# Designing an antibody Fv against an archaeal molybdopterin synthase sulfur carrier subunit

The target, molybdopterin synthase sulfur carrier subunit: MDFQVHCESAVSGPDRSERRAIIVRVLFFGPLAESLGERQVEIPLEFGTTIAQLIERLGLDDFVSGGLRVAIDGNLVNEFDSAIKDSSELAFLPPVSGG

The starting Fv, with heavy (H:) and light (L:) chains each numbered sequentially: VH: EVQLQQSGAELVKPGASVKLSCTASGFTNRILWNHWVKQRPEQGLEWIGRIKLYNGNAKYDPKFQGKATITADTSSNSAYLQLSSLTSEDTAVYYCSRILYLFAKSYWGQGTLVTVSA VL: DIQMTQSPSSLSASLGGKVTITCKASQDISGEIAWYQHKPGKGPRLLIHYGYFLAPGIPSRFSGSGSGRDYSFSISNLEPEDIATYYCLQYYSGDTFGGGTKLEIK

Computed backbone of the complex, before any changes:
């Protein structure tokens, strides 16, 4: 059993503060998770990246007009032009009537 | 489980057109990008273009403008590469790929050989 | 229209050794570079994304570094399975591959 050998690759990432990167955890719910093939993912981003920029980079910008909802650390947000903090958890929630 | 299956090898004459296909199985990916990449014999990889499967918007490297047309059919979970006015320079292996750079996810087909010969 | 200049075009190294490949972008790409391994008869395999993050399942003997326009990729403790051609790819604006580096192990 190589029980302990693989822990090293999952735990130790580069020092993000020295490289001006942030790491955010992103959760996808409902049809979004199905379309992307992931329920959660850790995403490296440049310091100063906004929620709107992340939405565009994920290809979800077309869902914004359809009522895409975003929560940061469990709190719904109304505006997408603020910078994302390092180690934040963002939840992307599909519109209720997403038909 | 995610697989990209490309259409079979093509032997075509100069001046003709060819349409290559790439079909995904194992997930729905209307949000994902499908990329096409060319590799000539003994040469490196060249990015041709990509299409956003959700809305059909395609972008091309300038070198392939007018040569390549990328389309998609979300109902069959397929993307297509059409090459027009074929010449010997179009003889290559063509790869399709579905890439989500932010997710470190990269899926590639097996490649399709296109041979342009008189 | 971003160009990627990859060096060297080929290199040869010993098992257990280390190699380093560089890519220089024609403009600042903000760390949006990926490194791929390509073997004949197979599709390319993603090793590194966003400059230095390992893709899932990739061993830590692969590494990346750099910023701005200048990026490096290294393989340590070389194994026979590492015989391949390696490519950088920028995805900051459009997508552009470097010219590739053929790695042989003697």
């Amino acid at each position: 059993m190589d029980f302990q050998v693989h822990c090293e690759s999952a735990v130790s990432g580069p020092d993000r503060s020295e490289r001006r990167a942030i790491i955010v955890r992103v959760l996808f719910f409902g049809p979004l998770a199905e379309s992307l093939g992931e329920r959660q993912v850790e995403i490296p981003l440049e310091f100063g990246t906004t929620i709107a920029q992340l939405i565009e980079r994920l290809g979800l910008d077309d869902f914004v007009s359809g009522g895409l909802r975003v929560a940061i650390d469990g709190n719904l947000v109304n505006e997408f032009d603020s910078a994302i903090k390092d180690s934040s958890e963002l939840a992307f929630l599909p519109p209720v009537s997403g038909g | 489980e995610v697989q990209l299956q490309q259409s079979g090898a093509e032997l075509v004459k100069p001046g003709a057109s060819v349409k290559l296909s790439c079909t995904a199985s194992g997930f729905t990916n209307r949000i994902l990008w499908n990329h096409w990449v060319k590799q000539r014999p003994e040469q490196g990889l060249e990015w041709i273009g990509r299409i956003k499967l959700y809305n059909g918007n395609a972008k091309y490297d300038p070198k392939f403008q007018g040569k390549a047309t990328i389309t998609a059919d979300t109902s069959s979970n397929s993307a297509y590469l059409q090459l027009s006015s074929l010449t010997s320079e179009d003889t290559a292996v063509y790869y399709c790929s579905r890439i989500l750079y932010l997710f470190a996810k990269s899926y590639w087909g097996q490649g399709t050989l296109v041979t342009v010969s008189a | 229209d971003i160009q990627m200049t990859q060096s060297p075009s080929s290199l040869s190294a010993s098992l257990g050794g280390k190699v380093t490949i560089t890519c220089k972008a024609s403009q600042d790409i903000s760390g949006e570079i990926a490194w791929y391994q390509h073997k004949p008869g197979k599709g390319p395999r993603l090793l590194i994304h966003y400059g230095y993050f390992l893709a899932p399942g990739i061993p830590s003997r692969f590494s990346g570094s750099g910023s701005g326009r200048d990026y490096s990729f290294s393989i340590s403790n070389l194994e026979p399975e590492d015989i391949a051609t390696y490519y950088c790819l920028q995805y900051y604006s459009g997508d552009t591959f470097g010219g590739g580096t053929k790695l042989e192990i003697k």

All structures and binding outcomes here were computed predictions, not measurements.

## 1. H:tyrosine 54 to histidine

H:Tyr54, in CDR-H2, rested against target Asp62 and Phe63 (unprefixed residues belong to the target throughout). When it came to histidine, predicted binding stayed about where it was, and the starting design remained the baseline. Histidine only grazed Gly59 and Asp62, and H:Phe103 lost Leu36, but a new backbone hydrogen bond between H:Arg30 and Ser35 may have compensated.

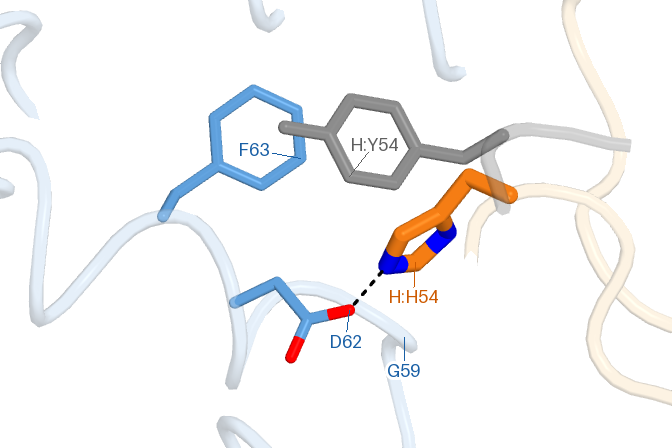
H:tyrosine 54 (gray) to histidine (orange), with target Gly59, Asp62 and Phe63 (blue). These views use one predicted model apiece and draw its polar contacts as dashes; the discussion ignores those that don't recur across predictions.

## 2. H:threonine 28 to tyrosine

H:Thr28, in CDR-H1, brushed Glu34 and Ser35. All told, the tyrosine variant was predicted to bind much as before and was not kept. The ring made the same faint contacts, suggesting a peripheral position.

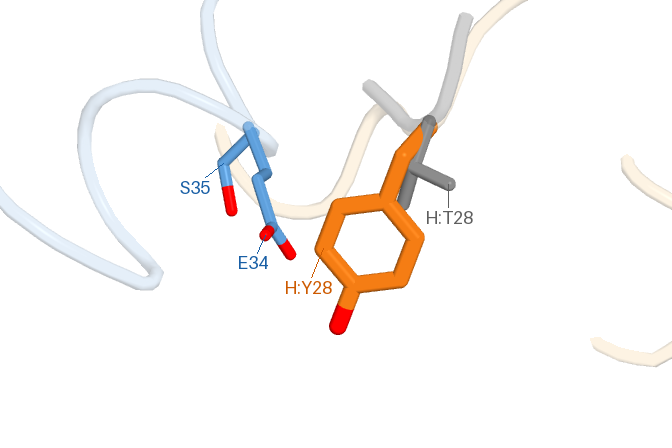
H:threonine 28 to tyrosine, with target Glu34 and Ser35.

## 3. H:leucine 102 to phenylalanine

H:Leu102, in CDR-H3, lay against Ile43, Arg57 and Leu58. With phenylalanine, the modelled association seemed to hold, and the baseline stood. The ring kept Ile43 and Arg57 but lost Leu58, while H:Ile31 lost Ser35. Either hydrophobic side chain apparently served, with no reward for extra bulk.

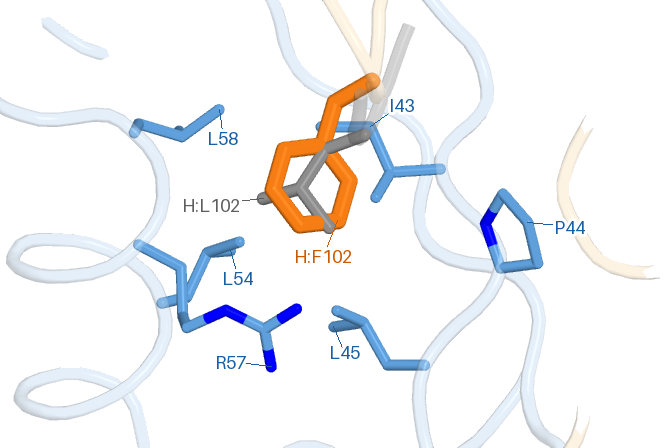
H:leucine 102 to phenylalanine, with target Ile43, Pro44, Leu45, Leu54, Arg57 and Leu58.

## 4. L:tyrosine 91 to phenylalanine

L:Tyr91, in CDR-L3, made only slight contact with Arg57. The effect of phenylalanine on predicted binding was detrimental, and the change was dropped. The candidate could not be placed reliably on the target. The missing hydroxyl may have supported nearby loops, though the target contacts did not explain the loss.

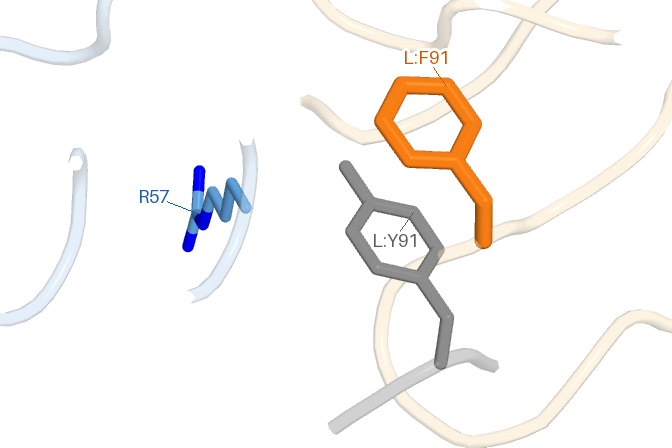
L:tyrosine 91 to phenylalanine, with target Arg57.

## 5. H:phenylalanine 103 to alanine

H:Phe103, in CDR-H3, contacted Phe28, Leu36, Glu38, Val41, Ile43 and Leu58. When it came to alanine, predicted binding got much better, and this candidate became the baseline.

Alanine retained only Val41, and the binder shifted. H:Trp33 gained Leu58 and Gly59, and H:Leu100 gained Leu58, while H:Ile31 lost Ser35, Gly59 and Phe63. Despite its many contacts, the ring had probably obstructed a better overall fit.

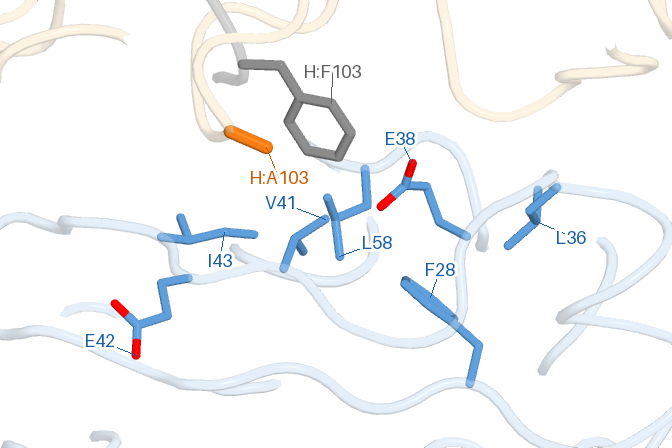
H:phenylalanine 103 to alanine, with target Phe28, Leu36, Glu38, Val41, Glu42, Ile43 and Leu58.

## 6. L:tyrosine 50 to isoleucine

L:Tyr50, in CDR-L2, covered Ala21, Pro44 and Leu45 and hydrogen-bonded to the Glu46 backbone. All told, the isoleucine variant was predicted to bind far more weakly and was discarded. Only the Pro44 contact survived. Isoleucine presumably lacked the reach to span these strands, and it had no hydroxyl for the hydrogen bond.

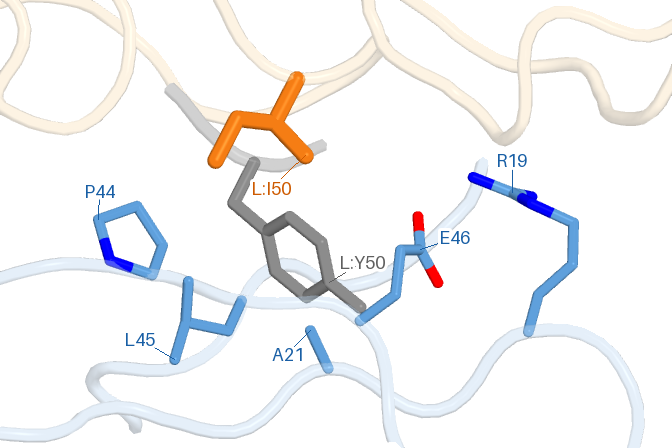
L:tyrosine 50 to isoleucine, with target Arg19, Ala21, Pro44, Leu45 and Glu46.

## 7. H:lysine 105 to leucine

H:Lys105, in CDR-H3, formed a salt bridge with Glu38. With leucine, the modelled association seemed to deteriorate sharply, so lysine stayed. No dependable binding arrangement emerged. A neutral side chain could not pair with the carboxylate, which likely removed an anchor.

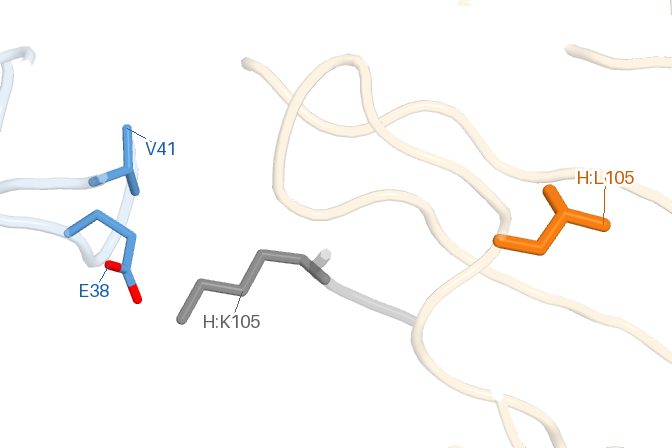
H:lysine 105 to leucine, with the variant laid onto the earlier design's pose beside target Glu38 and Val41.

## 8. H:isoleucine 31 to glycine

H:Ile31, in CDR-H1, now sat against Phe28 and Leu36. The effect of glycine on predicted binding was detrimental, and the baseline was retained. Glycine merely skimmed Ser35 and Leu58, and H:Tyr54 lost Phe63. H:Lys52 gained contact with Gly59 and salt bridges to Asp61 and Asp62, but these apparently could not replace the hydrophobic packing.

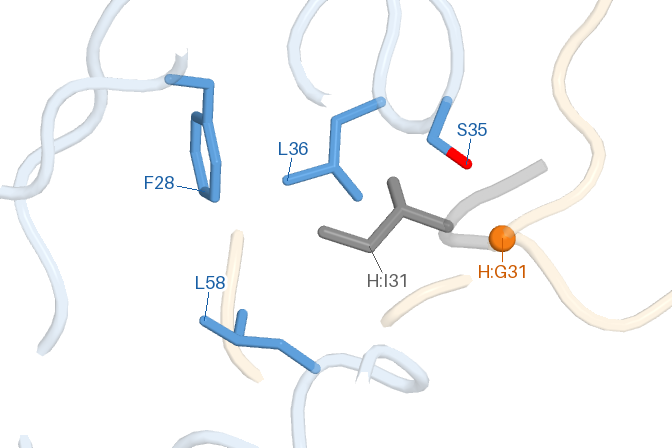
H:isoleucine 31 to glycine, with target Phe28, Ser35, Leu36 and Leu58.

## 9. L:serine 30 to arginine

L:Ser30, in CDR-L1, scarcely reached Glu46. When it came to arginine, predicted binding got better, and the change joined H:Ala103 in the baseline. The longer, positive side chain formed a salt bridge with Glu46, which probably outweighed repulsion from nearby Arg19. H:Ile31 also gained contacts with Leu32 and Ser35.

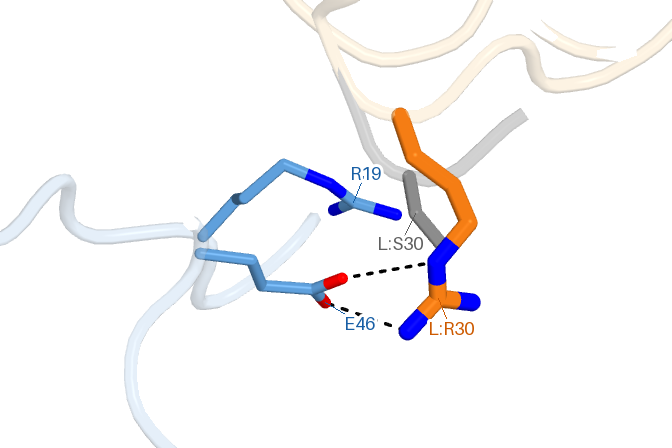
L:serine 30 to arginine, with target Arg19 and Glu46.

## 10. H:threonine 28 to tyrosine

In this baseline, H:Thr28 rested on Ser35. All told, the tyrosine variant was predicted to bind about equally well and was set aside. The ring only brushed Glu34, Ser35 and Leu36, again apparently finding no pocket to fill.

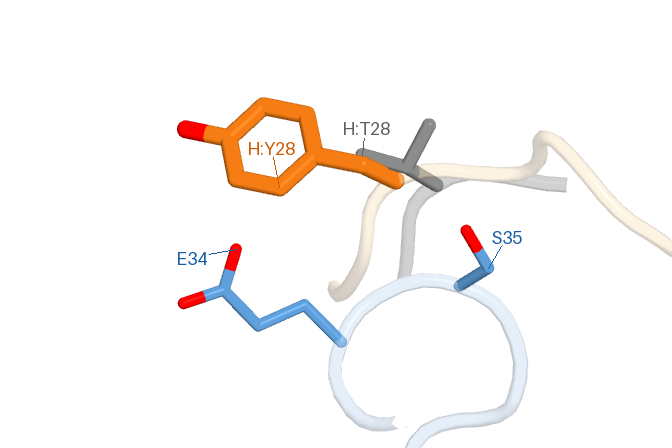
H:threonine 28 to tyrosine, with target Glu34 and Ser35.

## 11. H:alanine 103 to glycine

H:Ala103 touched only Val41. With glycine, the modelled association seemed to improve, and this candidate became the baseline.

Glycine made no lasting contact, but the binder shifted again. H:Asn29 and H:Arg30 formed backbone-to-backbone hydrogen bonds with Leu36 and Ser35, respectively. H:Ile31 traded Phe28 and Leu32 for Phe63, and H:Leu100 lost Leu58. Both reductions at this position suggested that leaving room helped the surrounding loops settle.

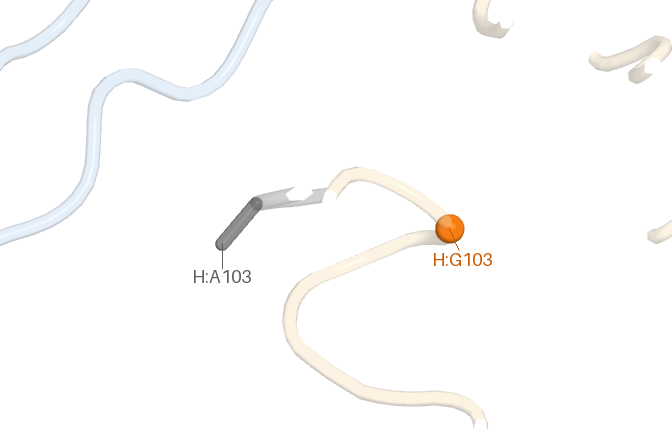
H:alanine 103 to glycine, with the old binder laid onto the new pose and no target residue close enough to draw.

## 12. L:tyrosine 91 to glutamate

L:Tyr91 still only grazed Arg57. The effect of glutamate on predicted binding was strongly detrimental, and it was rejected. Despite its opposite charge, glutamate formed no salt bridge with Arg57. Both CDR-H1 backbone hydrogen bonds disappeared, as did the contact of H:Ile31 with Ser35. Together with the phenylalanine result, this suggested a structural role needing both ring and hydroxyl.

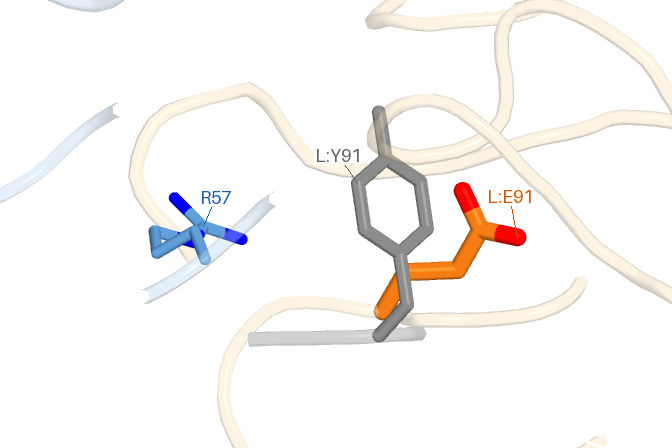
L:tyrosine 91 to glutamate, with target Arg57.

## 13. H:tyrosine 107 to histidine

H:Tyr107, at the base of CDR-H3, lightly touched Glu38. When it came to histidine, predicted binding got worse, so tyrosine remained. Histidine had no persistent target contact. So faint a lost contact explained little, and the larger ring may instead have braced the loop.

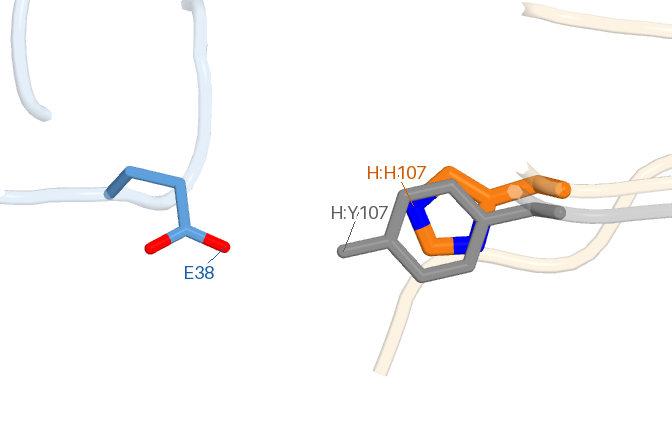
H:tyrosine 107 to histidine, with target Glu38.

## 14. L:glutamate 32 to glycine

L:Glu32, in CDR-L1, formed a salt bridge with Arg57. All told, the glycine variant was predicted to bind far more weakly and was not adopted. Glycine had no stable target contact. Both CDR-H1 backbone hydrogen bonds were lost, although H:Asn29 now packed against Leu36, and H:Lys105 stopped packing against Glu38. The charge pair had probably helped orient the whole Fv.

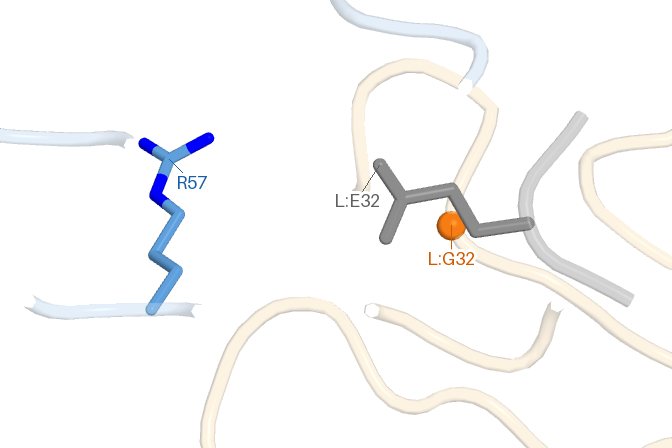
L:glutamate 32 to glycine, with target Arg57.

## 15. H:tyrosine 101 to aspartate

H:Tyr101, in CDR-H3, contacted Phe28, Glu38, Val41, Ile43 and Leu58, much of the surface once covered by H:Phe103. With aspartate, the modelled association seemed to deteriorate greatly, and the baseline stood. The candidate had no trustworthy placement. A short, negative side chain was likely a poor match for a hydrophobic patch bordered by Glu38.

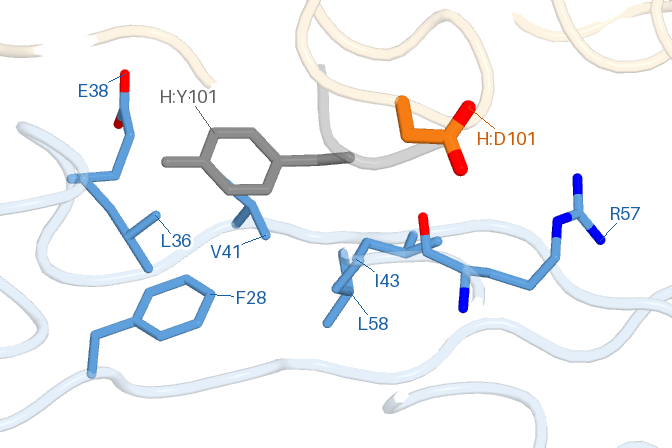
H:tyrosine 101 to aspartate, with target Phe28, Leu36, Glu38, Val41, Ile43, Arg57 and Leu58.

## 16. H:tyrosine 107 to asparagine

H:Tyr107 had just its faint contact with Glu38. The effect of asparagine on predicted binding was severely detrimental, and the change was dropped. Asparagine made no consistent target contact, both CDR-H1 backbone hydrogen bonds vanished, and H:Ile31 lost Ser35. This fitted the idea of a bracing ring, which histidine could partly mimic and asparagine could not.

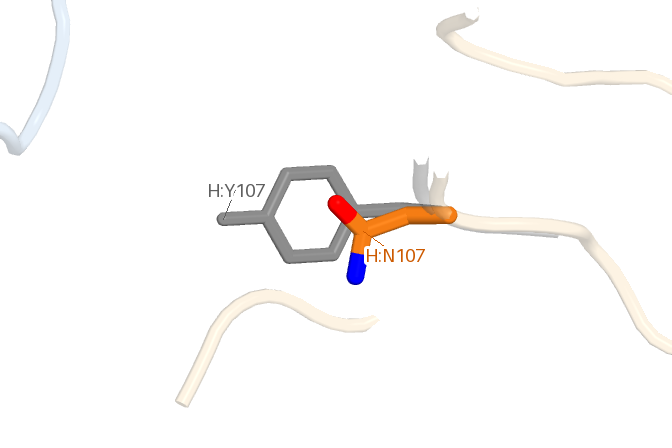
H:tyrosine 107 to asparagine, with the old binder laid onto the new pose and no target residue close enough to draw.

## The resulting design

Candidate 11 was the best overall, with a confidently modelled interface and far better predicted binding than the start. It carried H:phenylalanine 103 to glycine and L:serine 30 to arginine.

Its sequence: VH: EVQLQQSGAELVKPGASVKLSCTASGFTNRILWNHWVKQRPEQGLEWIGRIKLYNGNAKYDPKFQGKATITADTSSNSAYLQLSSLTSEDTAVYYCSRILYLGAKSYWGQGTLVTVSA VL: DIQMTQSPSSLSASLGGKVTITCKASQDIRGEIAWYQHKPGKGPRLLIHYGYFLAPGIPSRFSGSGSGRDYSFSISNLEPEDIATYYCLQYYSGDTFGGGTKLEIK

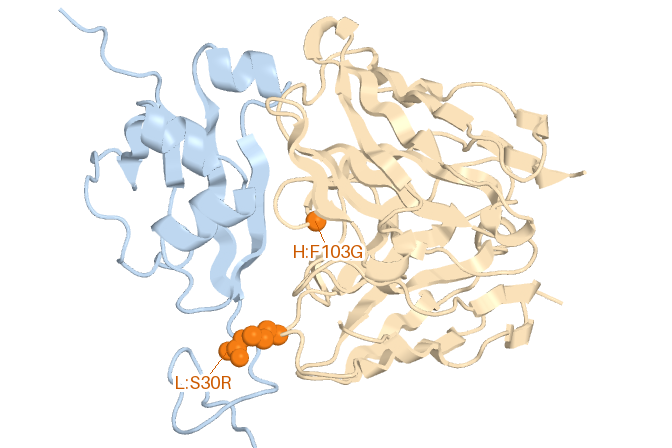
The final complex, with the target pale blue, the binder pale orange and side chains differing from the start as orange spheres.

## What the target wanted

The predictions favored hydrophobic cover for the patch around Phe28, Val41, Ile43 and Leu58, supplied by H:Tyr101 and H:Leu102, with glycine at H:103 leaving room. H:Ile31 covered Leu36 and Phe63, while the neighboring backbone hydrogen-bonded to Ser35 and Leu36. L:Tyr50 provided a ring for the Pro44 surface and a hydrogen bond to the Glu46 backbone.

They also favored three complementary charges: H:Lys105 for Glu38, L:Glu32 for Arg57 and L:Arg30 for Glu46. The replacements tried at H:28, H:54 and H:102 made little difference.

The predictions argued against bulk at H:103, a negative charge at H:101, trimming H:Ile31 or L:Tyr50, and removing the charge of H:Lys105 or L:Glu32. They also favored keeping L:Tyr91 and H:Tyr107, which mattered despite hardly touching the target.